Q: The target is the single-stranded DNA-binding protein from Nitrosomonas, possibly just one domain of it, and the binder is an 86-residue miniprotein. The structures and binding effects discussed here are all computed, not measured, so experiments could disagree.
Target sequence: MLNKVHIIGYLGSNPDIRYSQGGTAIANLRIATSERWKKDGEKKEKTEWHTVVLFDKLAELAKQYLQKGSLVYIEGKLQTRSWDKDGEERFTTEIMAESMKMLPGNNGNKSKGGHSQQNDRPF
Starting binder sequence: SEEERKRRRKERVLRNARRAVDIVEDHLDEGDYSEEEMREILEILLLFLKSAFEDVKELEGMEEYYEMFMKRFKRMLKKYGVKDIQ

Here is the predicted structure of the unmutated complex.
């Protein structure tokens, strides 16, 4: 029995970070994937949105390193949950992330972190 | 049915592989990356392609599709001047 999903896509917004009552970090990502193809000689493009849920360590990494426009590789499983809104049952399909890799961004992320104004080198 | 499940699984893998390749190519085209950064990005795409096809490549026709994607991946290496991935 196989339930595996692999996607590469862009975050459409900053991660939504929450903490459970027990202190477990939970991150929700909205990830866009896009494809292009031809159908009947016509070029087509479609964007599909995925909700990706991260827990604990992965959620903290998302909080620290990801933002709108970040490119990520996600491996995980599909999970559909139900919930109630005004007496009406609703279904949400999410990707429960098991692994995440961040692809380099084009933001020149060579931050030096050096706000220190120390002149400790006599040379 | 089992045949329909196999068909849907194959289609999902192909769809996601096409999306990943397109997204990564767009990302590389829009960015101003060093060769090392481009190599890292392409290594992740390669990992994706290998992982996504691993569980389906024994299904009919999928090895041929995998070879097609690997051929496109090699063209991307040439396009971006990245060497020594494999």
């Amino acid at each position: 029995m196989l339930n595996k999903v692999h996607i590469i896509g862009y975050l459409g917004s900053n991660p939504d970070i929450r903490y459970s009552q027990g202190g477990t970090a939970i991150a929700n990502l909205r990830i866009a994937t896009s494809e292009r193809w031809k159908k009947d000689g016509e070029k087509k493009e479609k964007t599909e949105w995925h909700t990706v849920v991260l827990f604990d360590k992965l959620a903290e990494l998302a909080k620290q390193y990801l933002q709108k426009g970040s490119l990520v590789y996600i491996e995980g499983k599909l999970q559909t949950r139900s919930w109630d809104k005004d007496g009406e049952e609703r279904f949400t399909t999410e990707i429960m992330a098991e692994s995440m890799k961040m692809l380099p961004g084009n933001n020149g992320n060579k931050s030096k972190g050096g706000h220190s104004q120390q002149n400790d080198r006599p040379f | 049915s089992e045949e329909e499940r196999k068909r849907r699984r194959k289609e999902r893998v192909l769809r996601n592989a096409r999306r990943a390749v397109d997204i990564v190519e767009d990302h590389l085209d829009e960015g101003d990356y060093s060769e090392e950064e481009m190599r890292e990005i392409l290594e992740i795409l390669l990992l994706f392609l290998k992982s996504a096809f691993e569980d389906v490549k024994e299904l009919e026709g999928m090895e041929e599709y995998y070879e097609m994607f690997m051929k496109r991946f090699k063209r991307m290496l040439k396009k971006y001047g990245v060497k020594d991935i494999q």
The first step pairs two substitutions in binder helix 1, I23V and H27Y. I23 lies against target I8, Y10 and T33. H27 hydrogen-bonds to target Y10 and to the backbone of target P104, and also touches target L71. I only have budget for variants that improve binding. Does this pair qualify?

A: It doesn't; predicted binding goes down by a large margin, and the starting design remains the baseline. The model finds no reliable placement for the variant, so its new contacts can't be read. Valine is a smaller greasy residue and tyrosine a larger ring than histidine, but the pair doesn't show which change matters.

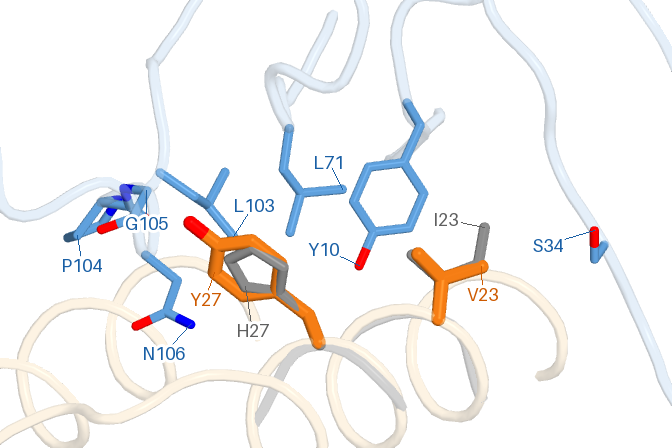
Binder I23V and H27Y laid onto the earlier design's pose, with old side chains gray, new ones orange and target residues, including Y10, L71 and P104, blue. In every panel, a dashed line is a polar contact in that particular model; the description keeps to bonds found in a majority of the models.

Q: Next come R19N in helix 1 and F48M in helix 2. R19 forms salt bridges with target E35 and E48 and also touches T33 and S34. F48 rests on target H6, I7, I8 and Y73. Could the pair give the binder a tighter hold on the target?

A: Yes, a much tighter hold is predicted, and both substitutions carry forward into the baseline. N19 gives up the salt bridges and hydrogen-bonds to the backbone of target S34. M48 keeps H6, I8 and Y73 but not I7, and binder H27 gains contact with target N106. Methionine is still greasy, which probably helps it stay on this patch. How the gain divides between the two is unknown.

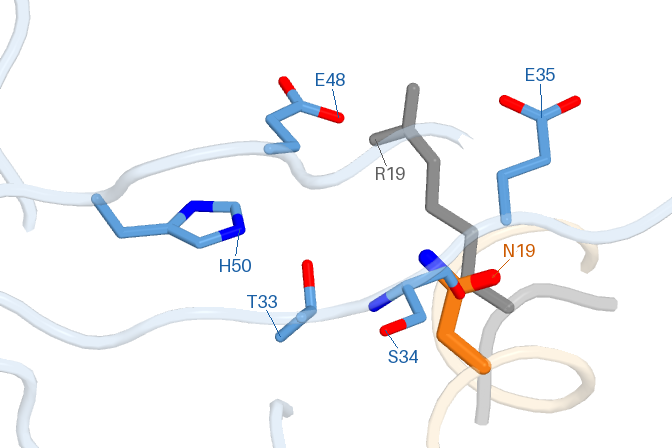
Binder R19N beside target S34, E35 and E48.

Q: The following step joins H27Y to S51A in helix 2. In the baseline, H27 hydrogen-bonds to target Y10 and touches L71 and N106, while S51 only grazes target H6, Y73 and E75. Better, worse or tie?

A: Worse, and by a lot, in the prediction; the baseline is unchanged. No dependable pose comes out, so there are no new contacts to compare. S51 has little contact to lose, which makes H27Y the natural suspect, but this pair can't settle it.

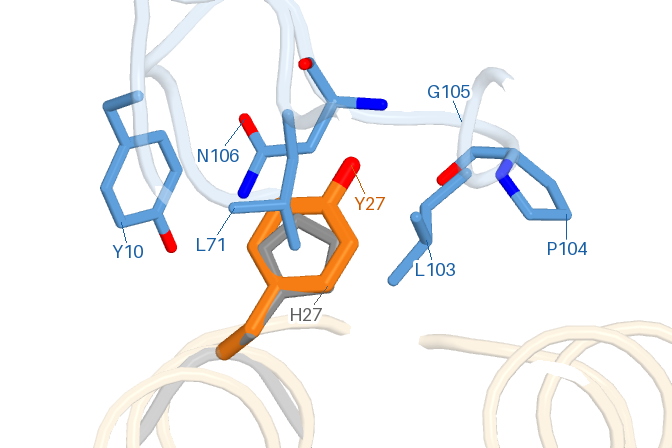
Binder H27Y laid onto the earlier design's pose, near target Y10, L71 and N106.

Q: Now a single substitution in helix 2, L47F. L47 sits against target Y73 and K101. What's its effect on binding to the target?

A: Negative, as predicted, though not drastically so; L47 stays in the baseline. F47 still meets Y73 and K101. Elsewhere, binder D55 gains a hydrogen bond to target H6 and binder H27 loses N106. These contacts don't clearly explain the drop; the bulkier ring may simply fit less well.

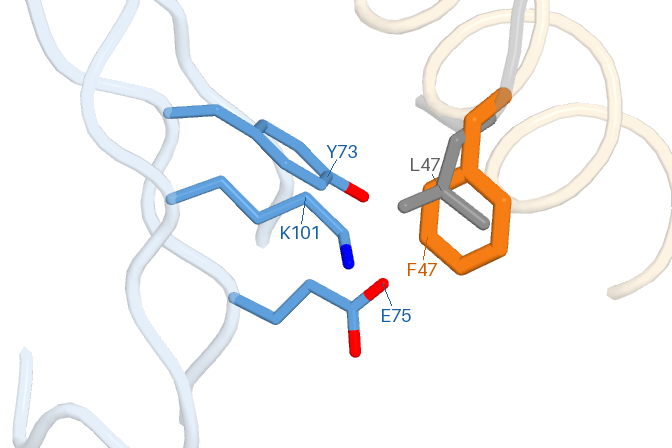
Binder L47F beside target Y73, E75 and K101.

Q: The next step combines E30K, near the end of helix 1, with L45E in helix 2. E30 has no steady contact with the target, and L45 makes only slight contact with target I8. I only have budget for variants that improve binding. Does this one qualify?

A: It doesn't; predicted binding falls sharply, and the baseline stands. The modelled complex isn't settled enough to give contacts. L45E puts a charge near greasy I8, a plausible cost, but E30K also reverses a charge, and the two aren't separated.

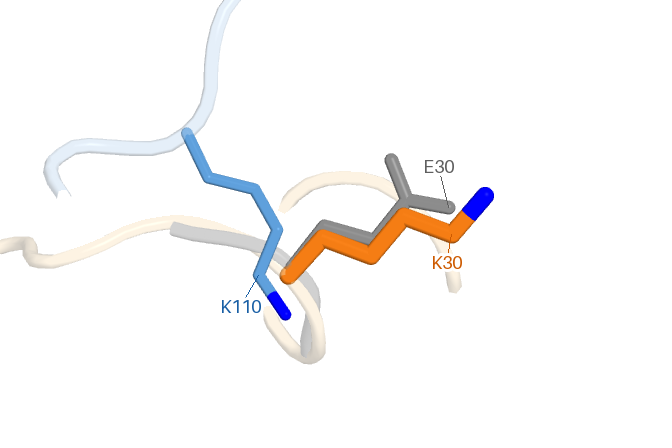
Binder E30K laid onto the earlier design's pose, with target K110 drawn.

Q: Here H27Y is tried alone. H27 still hydrogen-bonds to target Y10 and touches L71 and N106. Could tyrosine give the binder a tighter hold on the target?

A: No, a far looser hold is predicted, so H27 stays. This time the loss belongs to H27Y itself. Again the variant has no trustworthy pose. Tyrosine is also aromatic and able to hydrogen-bond, so the likelier problem is its greater size in a spot that suits histidine.

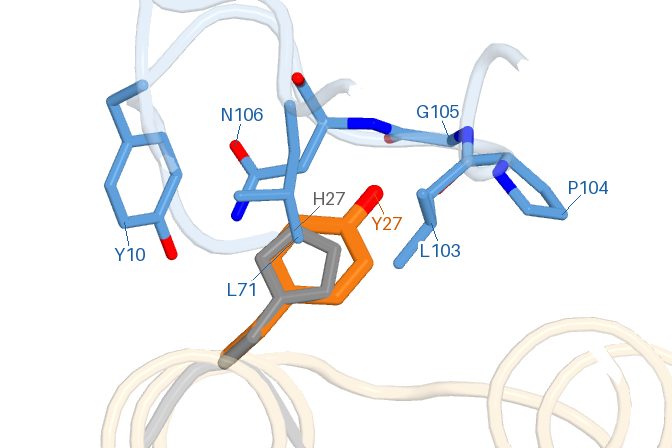
Binder H27Y alone, laid onto the earlier design's pose, near target Y10, L71 and P104.

Q: R18G is another single substitution in helix 1. In the baseline, R18 has only marginal contact with target R36. Better, worse or tie?

A: Worse, with a large predicted drop, and R18 is kept. G18 has no steady contact with the target. Binder I23 picks up L71 and I41 picks up L103, while H27 loses N106. So little lost contact doesn't account for so large a fall. Glycine is known to loosen helices, so the damage may be to the binder's own fold.

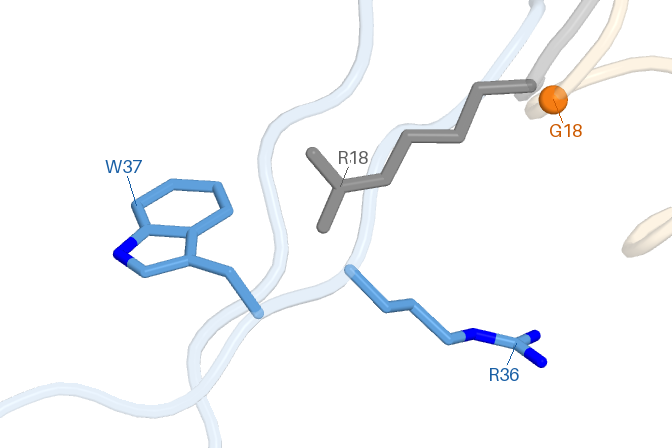
Binder R18G near target R36 and W37.

Q: Two helix 2 substitutions come next, S51D and D55E. S51 lightly touches target H6, Y73 and E75, and D55 lies against target L2 and K4. What's the effect on binding?

A: Negative, and strongly so in the prediction; neither is carried forward. The model gives no firm position from which to read contacts. D55E keeps its charge and only lengthens the side chain, whereas S51D adds a negative charge near target E75, where repulsion is possible. The pair leaves the blame open.

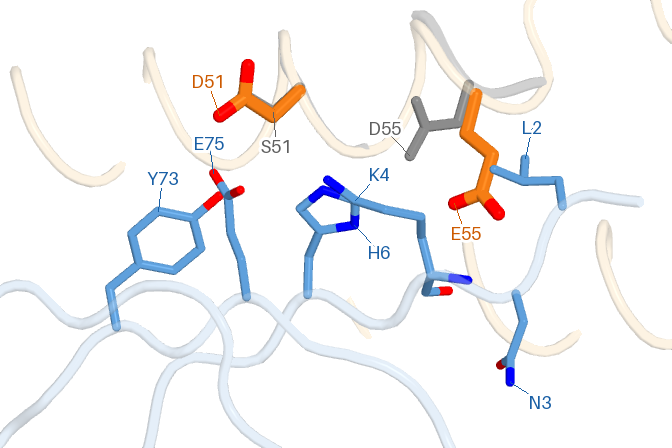
Binder S51D and D55E laid onto the earlier design's pose, near target K4, H6 and E75.

Q: This step changes L42F in helix 2 and K74R in helix 3. Neither original residue steadily touches the target. I only have budget for variants that improve binding. Does the pair qualify?

A: It qualifies; predicted binding goes up, and both substitutions join the baseline. Neither F42 nor R74 steadily touches the target either, so the contacts don't explain the gain. Any benefit may come through the binder's own structure, and credit can't be split between them.

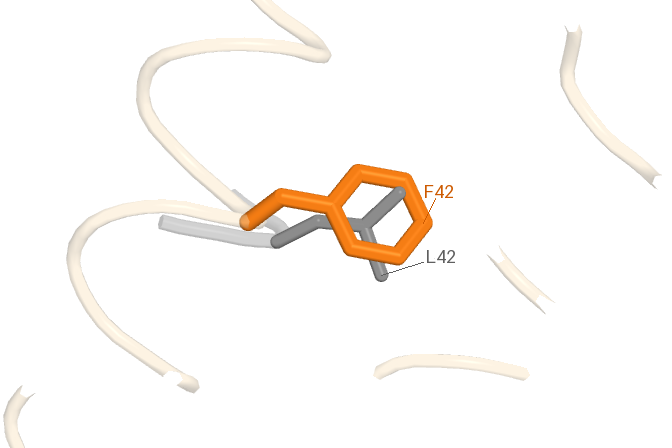
Binder L42F, with no target residue close enough to be drawn.

Q: Y33D, in the loop between helices 1 and 2, is joined by A52L in helix 2. Y33 touches target G105 and N106, and A52 touches target H6. Could these give the binder a tighter hold on the target?

A: No, the predicted hold is much looser, and the baseline keeps Y33 and A52. The variant's placement is too uncertain to show what replaces the old contacts. Y33D swaps an aromatic ring for a small charged group, and A52L adds bulk beside H6. Either could hurt.

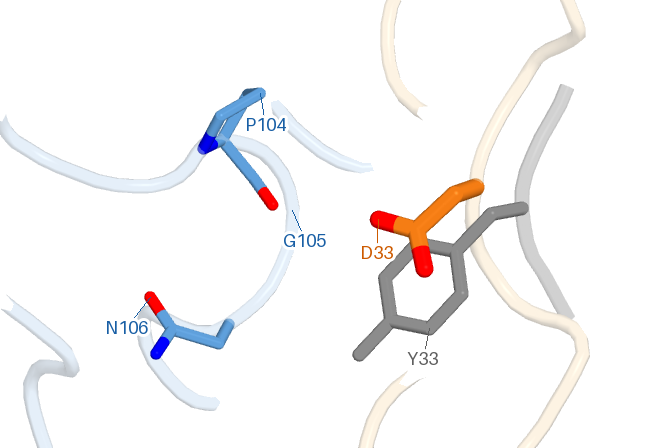
Binder Y33D near target P104, G105 and N106.

Q: Now E30Q at the end of helix 1 with E37I in helix 2. E30 just brushes target N106, and E37 rests against target P104. Better, worse or tie?

A: Worse, by a wide predicted margin; both glutamates stay in the baseline. No usable set of new contacts emerges. Both substitutions remove a negative charge, and what the old residues touched doesn't explain why that should cost so much.

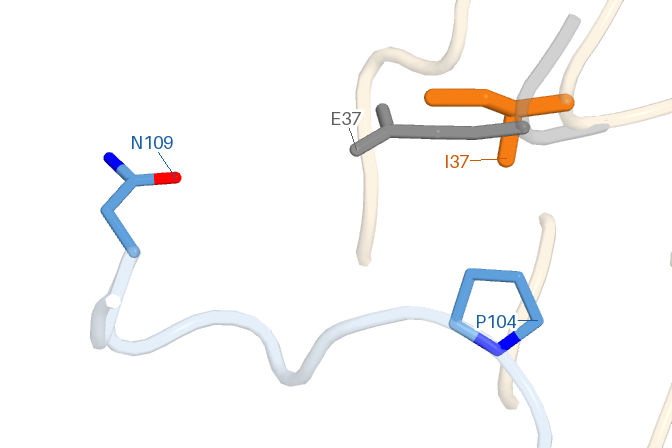
Binder E37I near target P104 and N109.

Q: I23E is tested alone. I23 touches target I8, Y10 and T33. What's the effect on binding to the target?

A: Negative, a plain predicted loss, so I23 remains. E23 keeps Y10 and gains hydrogen bonds to target S34, including one to its backbone, but gives up I8 and T33. The new polar contacts seem not to repay putting a charge where a greasy side chain met I8.

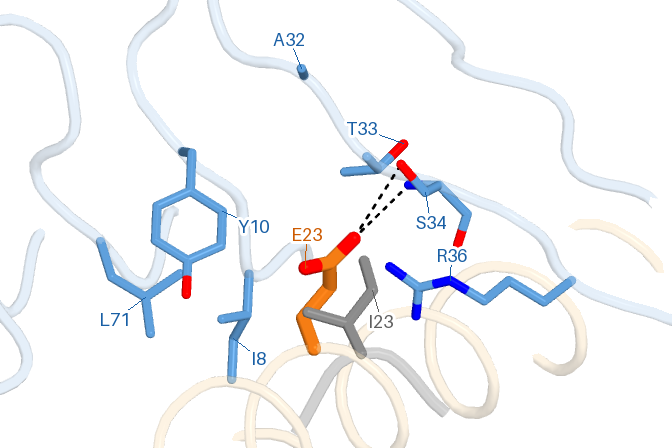
Binder I23E near target I8, Y10, T33 and S34.

Q: Next is Y33F alone, in the loop. Y33 touches target G105 and N106. I only have budget for variants that improve binding. Does Y33F qualify?

A: It qualifies; predicted binding goes up, and F33 enters the baseline. F33 keeps G105 and N106 and adds target P104, while binder D55 loses K4. Phenylalanine is tyrosine without the polar hydroxyl, so a greasier ring probably suits this stretch.

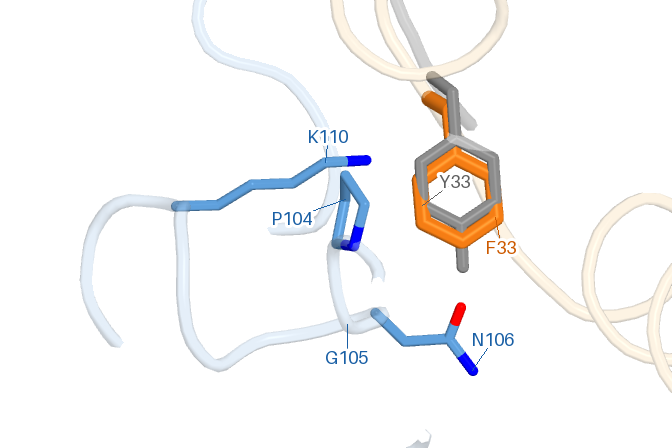
Binder Y33F beside target P104, G105, N106 and K110.

Q: R15N and I23Y, both in helix 1, form the next step. R15 touches target E35, and I23 touches target I8, Y10 and T33. Could they give the binder a tighter hold on the target?

A: No, the hold is predicted to be far looser, and the baseline is unchanged. With no credible pose, the new contacts stay unknown. R15N removes a positive charge near acidic E35, and I23Y puts a larger, more polar side chain where isoleucine sat. Their shares can't be separated.

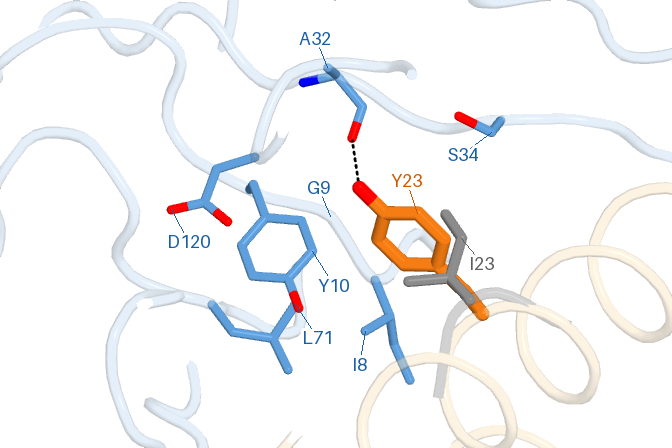
Binder I23Y near target I8, Y10, S34 and L71.

Q: R9V in helix 1 comes with F33W in the loop. R9 touches target L2, and F33 touches target P104, G105 and N106. Better, worse or tie?

A: Tie, by prediction, so the baseline keeps R9 and F33. V9 still touches L2, W33 keeps all three of its neighbors, and binder R12 gains a hydrogen bond to the backbone of target K4. The preserved contacts fit a flat result, with another large aromatic ring apparently tolerated at 33.

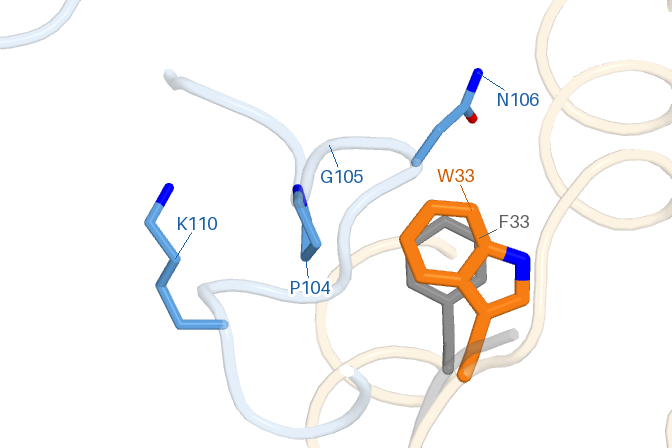
Binder F33W beside target P104, G105, N106 and K110.

Q: Then A20L in helix 1 and E40Q in helix 2. A20 sits against target I8, and E40 against target P104. What's the effect on binding?

A: Negative, with a large predicted loss; A20 and E40 stay. The model doesn't place this variant with any certainty. Leucine is much bulkier than alanine and could crowd the space by I8, but E40Q also removes a charge, so the cause is unresolved.

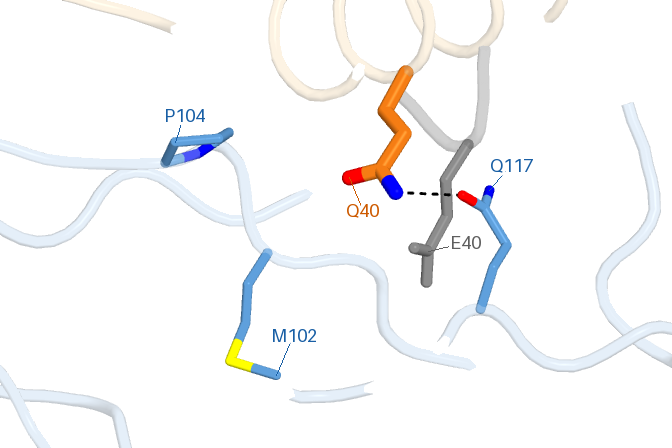
Binder E40Q near target M102, P104 and Q117.

Q: D26Y and H27T are neighbors in helix 1. D26 forms a salt bridge with target R36. H27 hydrogen-bonds to target Y10 and the backbone of P104, and touches L71. I only have budget for variants that improve binding. Does this pair qualify?

A: It doesn't; binding is predicted to drop heavily, and the baseline holds. There is no solid pose to compare. Tyrosine can't replace aspartate's negative charge opposite R36, and threonine is smaller than histidine and has no ring. Either loss could matter.

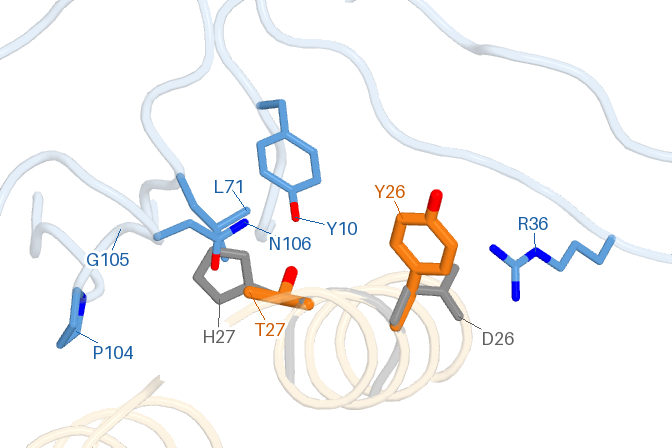
Binder D26Y and H27T laid onto the earlier design's pose, near target Y10, R36, L71 and P104.

Q: Which design comes out on top, and how does it compare with the start?

A: The best is the baseline reached with Y33F. It carries R19N, F48M, L42F, K74R and Y33F, and is predicted to bind far better than the starting design.
Final binder sequence: SEEERKRRRKERVLRNARNAVDIVEDHLDEGDFSEEEMREIFEILLLMLKSAFEDVKELEGMEEYYEMFMKRFRRMLKKYGVKDIQ

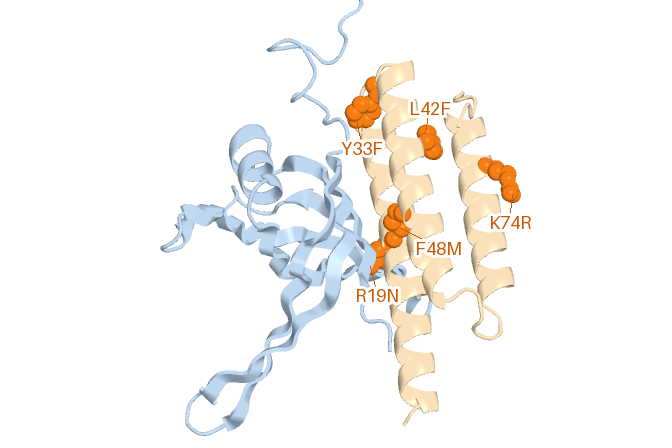
The whole final complex, with the target pale blue, the binder pale orange and the side chains that differ from the start shown as orange spheres.

Q: So what does this target want from a binder?

A: The predictions favor two helices and the loop between them, each matched to its own patch. On helix 1, position 23 favors a greasy side chain against target I8, Y10 and T33: glutamate alone is worse, while valine and tyrosine were tried only alongside other changes. Position 27 favors histidine, which meets Y10, L71 and P104. Tyrosine alone is far worse there, and threonine failed only in company. D26 pairs with target R36, a charge match worth keeping, though its value isn't isolated. At 19, a short polar asparagine by S34 belongs to the most improved step, but shares the credit with F48M.

In the loop, position 33 favors a large aromatic ring against P104, G105 and N106. Phenylalanine beats tyrosine, and tryptophan looks similar, though it was tested with R9V. On helix 2, I44, L47 and M48 form a greasy surface over target Y73, with I44 and L47 also reaching K101; leucine is preferred to phenylalanine at 47. Nearby, E37, E40 and I41 gather around P104, and changes to either glutamate appear only in pairs that do much worse.

What to avoid, then, is a charge in place of I23, a larger ring at 27, and glycine at 18, even though R18 hardly meets the target. Added bulk at A20 or A52 and a charge at 33 or 45 are also suspect, but each was tried only with a partner. Finally, L42F and K74R improve the prediction together without steady target contact, so residues away from the interface deserve attention too.